A tyrosine on an exposed β-strand sits at the heart of this site on a UrcA family protein from Alphaproteobacteria. A helix runs alongside the strand, and arginines and lysines make the surrounding surface strongly basic. The binder is a 78-residue miniprotein. All structures and outcomes here are computed predictions rather than measurements, and real binding may differ.

Target sequence: MLVAAAVATSAVETWTAGDDGLTQRFAEDLRLATAAMTGPPLRATIAQIEPTSGGKWITTVTFRRAGRDIYVARCTRKERDLPQCAQRAAAAAERLLRKVR

Starting binder: MSAAEADRLADELLDRLARSVDASRYEIARIEDDDGATFEITLSDSRRDLPIRAIIRTYDDALREIERFIERFRRASQ

Backbone model:
Amino acid sequence: MLVAAAVATSAVETWTAGDDGLTQRFAEDLRLATAAMTGPPLRATIAQIEPTSGGKWITTVTFRRAGRDIYVARCTRKERDLPQCAQRAAAAAERLLRKVR
Amino acid sequence: MSAAEADRLADELLDRLARSVDASRYEIARIEDDDGATFEITLSDSRRDLPIRAIIRTYDDALREIERFIERFRRASQ
């Protein structure tokens, strides 16, 4: 129960450029995966998820630090595996917060 | 490269670029699918019409390639 008092604000602020259901679900997954992260503010901007000609989907998360884009996580998977892309992006966020402390 | 290799390389790329290039002048892109991961490193400079980009596909050559790329960027920026 102590966790509830400590999770007032995540260091990762998630923004989305898409309002479709797939992009919104991905954004929710990323917010949950990063909810407990601490450190200097890091903005994650999620592009609208795009289809490929091969029946897969492309997720693109751009991380911005101090007003500057520094890292892009692009991940292409079948729709059912897009949660793996969210976990990859969360790992990138954790790495960035560790490296810029 | 494999996901595990890419994880290790991501840390090293951030360390090397932070030591060598102003944070406003680099961007790292990890591009991955079912088959593996590739990194694209973009370096920019206000004196350059287009940013320069390196693509890193294998872990074994990565550090040598990035050091050569950073040196090319520095030389072009002088």
């Amino acid at each position: 129960m102590l966790v509830a008092a400590a999770v007032a604000t995540s260091a990762v602020e998630t923004w989305t450029a898409g309002d479709d259901g797939l992009t919104q679900r991905f954004a929710e997954d990323l917010r949950l995966a990063t909810a407990a992260m601490t450190g200097p503010p890091l903005r994650a901007t999620i592009a609208q998820i795009e289809p490929t000609s091969g029946g897969k989907w492309i997720t693109t998360v751009t991380f911005r630090r101090a007003g500057r884009d520094i890292y892009v996580a692009r991940c292409t998977r079948k729709e059912r595996d897009l949660p793996q892309c969210a976990q990859r992006a969360a790992a990138a966020a954790e790495r960035l917060l560790r490296k810029v402390r | 490269m494999s996901a595990a290799e890419a994880d290790r390389l991501a840390d090293e790329l951030l360390d090397r670029l932070a030591r060598s290039v102003d944070a406003s002048r680099y961007e790292i892109a990890r591009i991955e699918d079912d088959d593996g991961a590739t990194f694209e490193i973009t370096l920019s400079d206000s004196r350059r019409d287009l940013p320069i980009r390196a693509i890193i596909r294998t872990y074994d050559d990565a550090l040598r390639e990035i050091e050569r790329f950073i040196e090319r960027f520095r030389r072009a920026s002088q």

The binder's first strand pairs with the target strand bearing that tyrosine, Y71: binder I28, R30 and E32 make backbone hydrogen bonds along target I70, V72, R74 and T76. From the binder's first helix, L14 rests against target R95, L96 and K99, with binder D7, D11 and D15 forming salt bridges nearby. Each design is made from, and compared with, the best binder so far, called the reference.

A23Y with D34Y comes out far behind the starting binder in the prediction. Binder A23 only grazes target R68 and I70, while D34 forms salt bridges with target K56 and R77. Tyrosine removes that negative charge and adds bulk to both loops. Either replacement could be responsible, and the design has no reliable bound position to inspect.

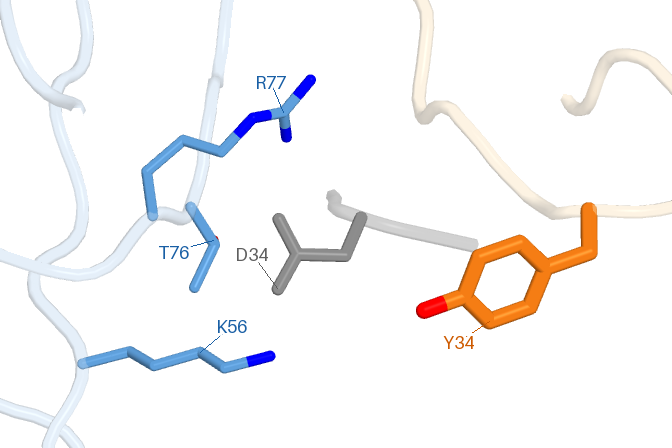
D34Y, overlaid on the reference pose near target K56, T76 and R77, with the old side chain in gray, the new one in orange and target residues in blue. These views use one predicted model apiece and draw its polar contacts as dashes; the text follows the consensus of the predictions, so the two can differ.

E27H with D34E gives higher predicted affinity and becomes the reference. Binder E27 touches target V72, whereas H27 spreads across D69, I70 and V72. A mostly neutral ring plausibly suits this patch of hydrophobic and acidic residues better than a carboxylate. Binder E34 keeps the salt bridge to target K56 but now simply lies against R77, and binder D7 loses its bridge to target R95. Neither replacement can be credited alone.

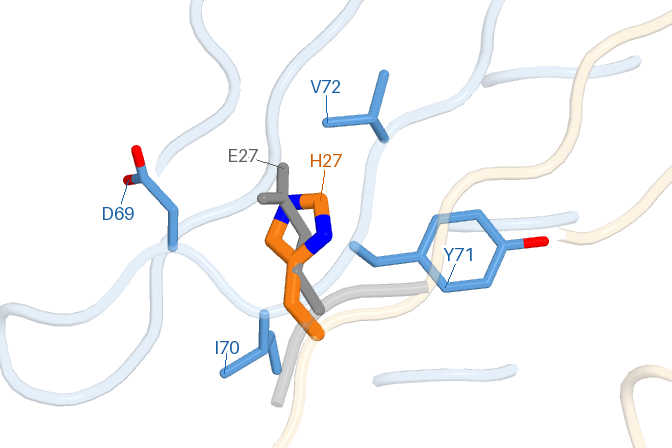
E27H beside target D69, I70, Y71 and V72.

With L63V, predicted affinity is much lower. Neither side chain makes lasting contact with the target from this position in the binder's second helix. Even so, binder L14 parts from target R95, H27 from target D69, and I28 loses its backbone hydrogen bond to target I70. Leucine may support the internal packing that holds the binding face in shape.

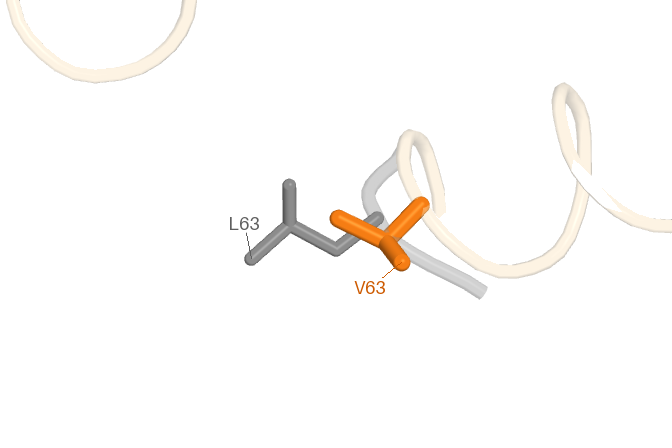
L63V, with no target residue close enough to draw.

R30V falls far behind in the prediction. Binder R30 lies against target Y71 and bonds through its backbone to V72 and R74, despite the like charges of target R88 and R95 nearby. V30 still touches Y71 but pairs with target I70 and V72, and the binder docks differently. Valine generally suits strands, so the problem may be that a short, branched side chain favors another strand alignment.

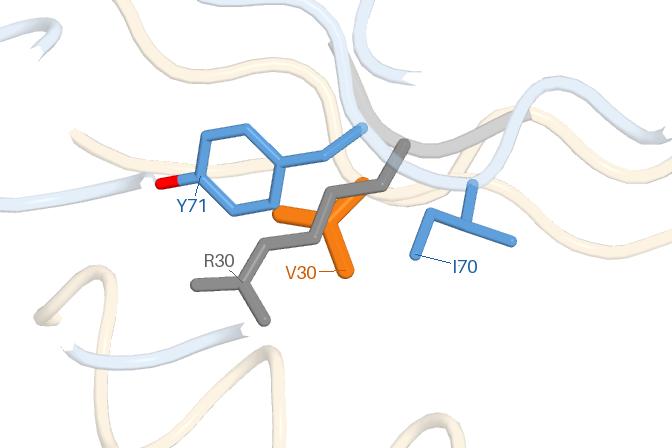
R30V near target I70 and Y71, with the old binder overlaid on the new pose.

G36S leaves predicted affinity about the same and is not kept. Neither glycine nor serine engages the target steadily from the binder's second strand. Binder E32 loses its salt bridge to target R77, at no evident cost.

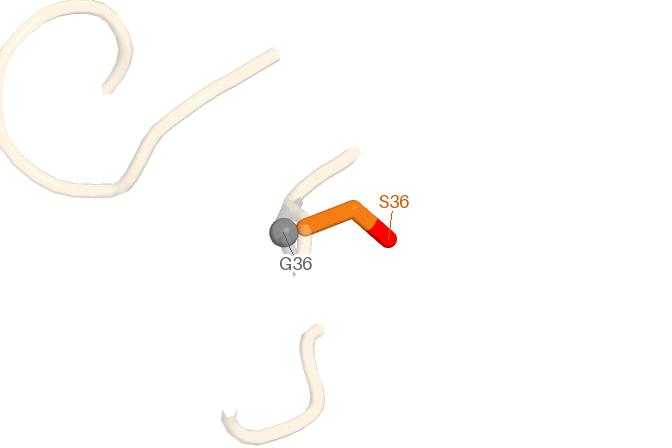
G36S, with no target residue within drawing range.

A3I comes out ahead in the prediction and is carried forward. Near the start of the binder's first helix, A3 just brushes target R88, and I3 brushes both R77 and R88. The larger hydrophobic group might cover a little of the arginines' aliphatic stems, but such faint contacts do not really explain the gain.

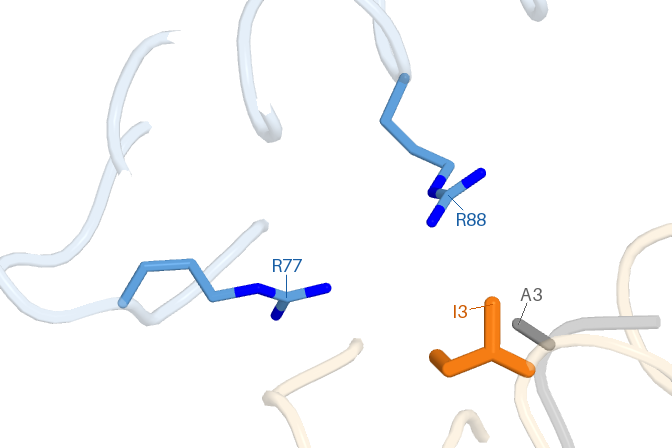
A3I near target R77 and R88.

R30Q with R57A finishes level with the reference in the prediction, and neither is retained. Binder Q30 preserves the backbone pairing and the packing against target Y71, adds a hydrogen bond to that tyrosine, and removes the positive charge near target R88 and R95. Binder D7 regains its bridge to R95, while binder position 57 has no lasting target contact either way. The tidier electrostatics bring no net benefit in this pair.

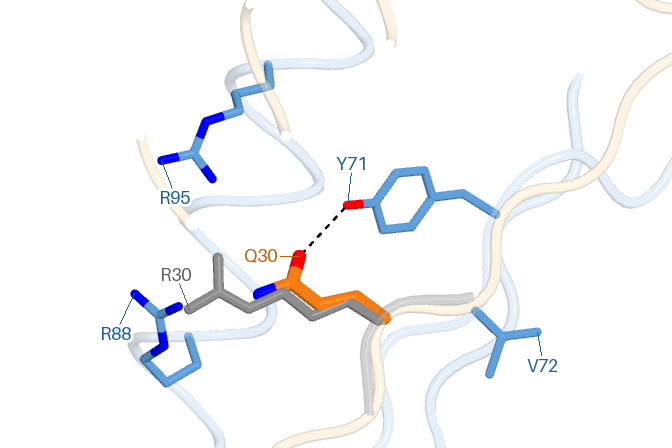
R30Q among target Y71, V72, R88 and R95.

Predicted affinity is lower for A10D with A18W. Binder A10 rests against target R95; D10 adds a salt bridge to it, and both touches and hydrogen-bonds to target Y71. Binder W18 lies on target K99 and V100, where alanine hardly reaches K99. Against these gains, binder D11 no longer packs against R95. Partly burying a carboxylate or accommodating the tryptophan may cost more than the new contacts return.

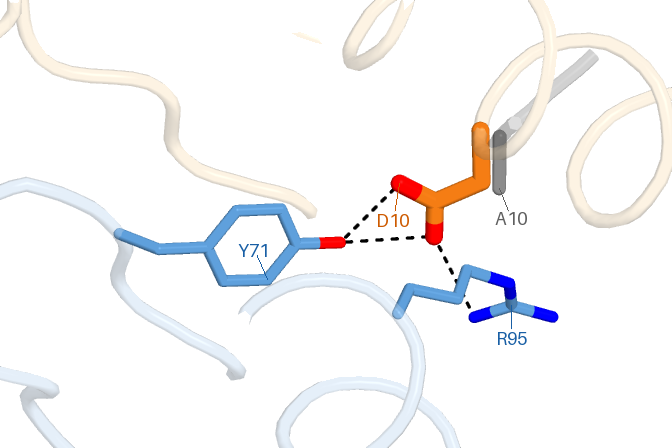
A10D beside target Y71 and R95.

L14R with A29V lands far behind in the prediction. Binder L14 nestles among target R95, L96 and K99, but R14 finds no steady partner. The binder shifts, and its A10 and D11 stop packing against R95. Binder position 29 goes from skimming target V72 to lying against D69, I70 and Y71. A positive charge facing a basic helix is the likelier cause, although the valine may contribute.

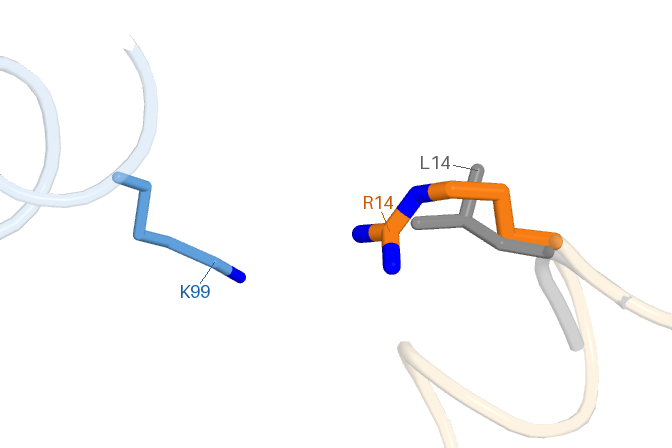
L14R near target K99, with the old binder overlaid on the new pose.

L14I with A29F has lower predicted affinity. Binder I14 keeps target R95 and L96 but trades K99 for Y71, and F29 covers target V72 and R74, which is more than alanine reaches. Binder D11 and D15 also lose their contacts with K99, including the D15 salt bridge. The binder's helix may sit less well with a β-branched residue, or the phenylalanine may disturb the fit.

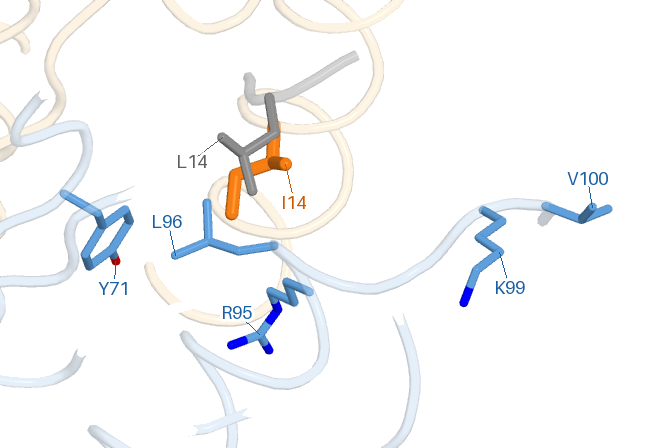
L14I among target Y71, R95, L96, K99 and V100.

H27E with E34D, which restores the starting residues at both positions, comes out behind in the prediction. Binder E27 touches only target I70, giving up the histidine's contacts with D69 and V72, and binder D11 loses touch with target K99. Binder D34 meets target K56 and R77 just as E34 does. This points to histidine as the more useful member of the pair, though it does not isolate it.

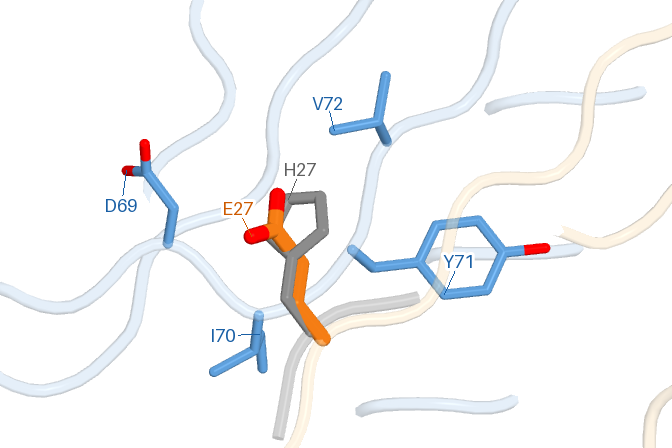
H27E beside target D69, I70, Y71 and V72.

D33G lowers predicted affinity. The backbone hydrogen bond from this position to target R77 survives, but its neighbors are disturbed: binder E32 comes away from target C75, and binder E34 leaves R77 and sits near the like-charged target D81. Glycine's flexibility probably loosens the end of the binder's pairing strand.

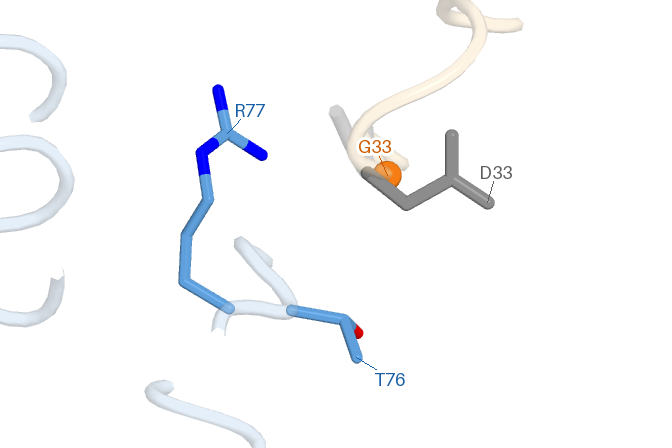
D33G next to target T76 and R77.

G36S, now made in the reference carrying I3, again leaves the prediction essentially unchanged. Neither residue has a persistent target contact, so this binder position appears to tolerate a small side chain. Glycine stays.

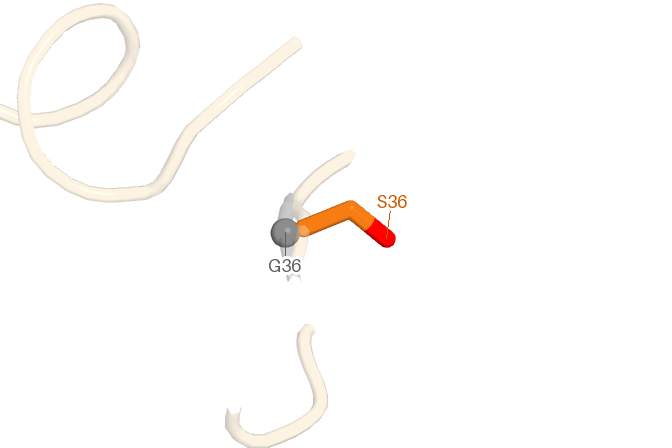
G36S, with no target residue near enough to appear.

A23E with P51K raises predicted affinity, and this design becomes the reference. Binder A23 scarcely reaches target I70, whereas E23 lies against it and forms a salt bridge with target R65. Glutamate suits such a spot, offering methylene groups to the isoleucine and a carboxylate to the arginine. Binder D11 and D15 stop packing against target K99. Position 51, in the binder's third strand, has no steady target contact before or after, but replacing a strand proline could help the fold, so the credit cannot be assigned.

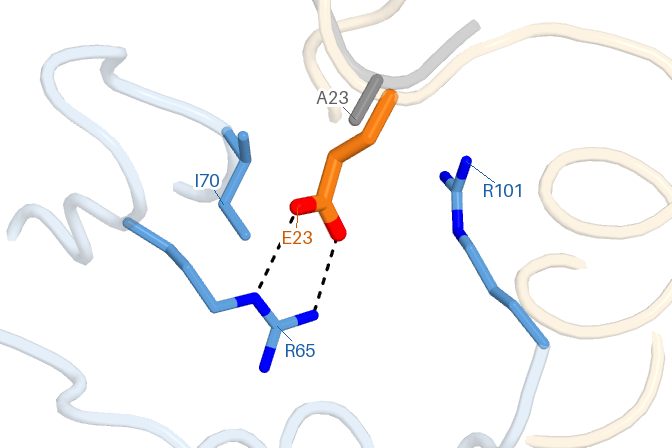
A23E near target R65, I70 and R101.

D22Q with I28K drops far behind in the prediction, and the binder cannot be placed with confidence. In the reference, binder D22 has no stable target contact, while I28 pairs through its backbone with target I70 and V72 and leans on Y71. Putting a charge into that hydrophobic contact, on an already basic surface, is the more plausible cause.

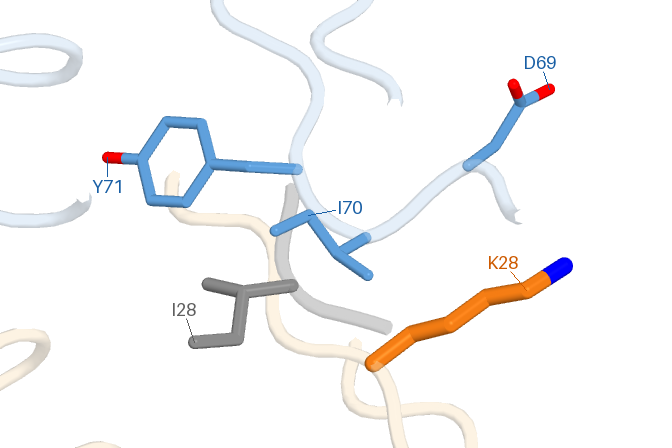
I28K, overlaid on the reference pose beside target D69, I70 and Y71.

For E23I with D33L, predicted affinity is much lower, and no dependable pose emerges. Isoleucine cannot reproduce the salt bridge from binder E23 to target R65, and leucine alters the residue that makes a backbone hydrogen bond to target R77. Both remove negative charge from a binder facing a positive site, which may explain the result without showing which matters more.

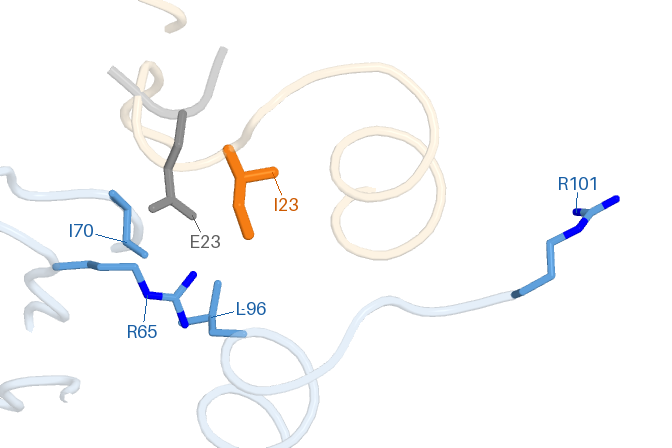
E23I near target R65, I70, L96 and R101.

D11R with R30M comes out about even in the prediction and is not adopted. Binder D11 forms salt bridges with target R95 and R98; R11 instead lies against R98, close to its positive charge and that of target R101. Binder M30 keeps the backbone pairing and the contact with target Y71 while shedding arginine's charge. Binder D7 gains a bridge to R95, and binder L14 reaches Y71. Gains and losses may cancel, or both positions may be fairly tolerant.

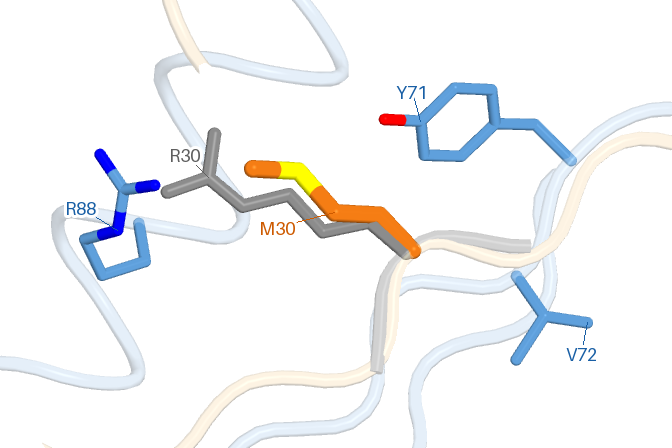
R30M among target Y71, V72 and R88.

I3K puts the design far behind in the prediction. Where binder I3 lightly touches target R77 and R88, K3 brings a positive charge close to R77, and binder E34 no longer rests on that arginine. Repulsion is the natural inference, even from a position at the rim of the interface.

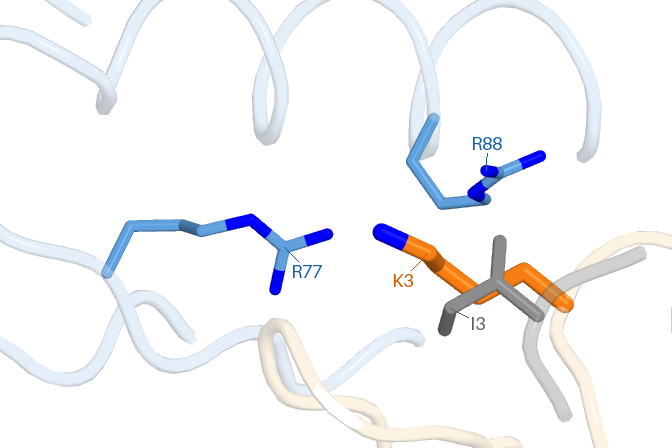
I3K near target R77 and R88.

The best design overall carries A3I, A23E, E27H, D34E and P51K. It comes out far ahead of the starting binder in the prediction, with a confidently modelled interface.

Final binder: MSIAEADRLADELLDRLARSVDESRYHIARIEDEDGATFEITLSDSRRDLKIRAIIRTYDDALREIERFIERFRRASQ

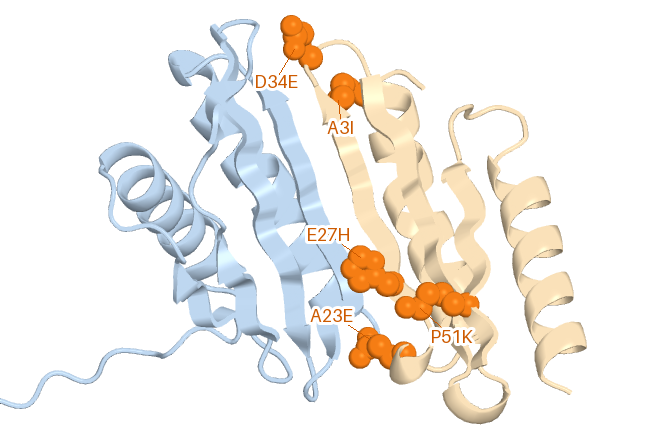
The whole final complex, with the target in pale blue, the binder in pale orange and the side chains that differ from the start as orange spheres.

Against this target, the predictions favor a binder strand that pairs along target I70 to T76 through binder positions 28, 30 and 32, with a helix laid against target R95 and L96. The preferred hydrophobic anchors are isoleucine at binder position 28, against target Y71, and leucine at 14. Binder position 30 appears to accept a long side chain without β-branching, whether arginine, glutamine or methionine. Histidine is favored at 27 and isoleucine at 3, although only the latter is tested alone.

Around this core, the favored design meets the target's basic residues with acids: binder E23 with target R65, D7 with R88, E32 with R77 and R88, and E34 with K56. Binder D11 pairs with target R95 and R98 but seems replaceable, at least alongside M30. The predictions argue against lysine at binder position 3, valine at 30, glycine at 33 and shortening L63 to valine behind the interface. From paired replacements, and so less certainly, they also disfavor positive charge at 14 or 28 and bulky uncharged residues at 23, 33 or 34. Extra contacts alone do not ensure higher predicted affinity, so replacements that preserve the strand alignment and the seating of the helix are the safer choice.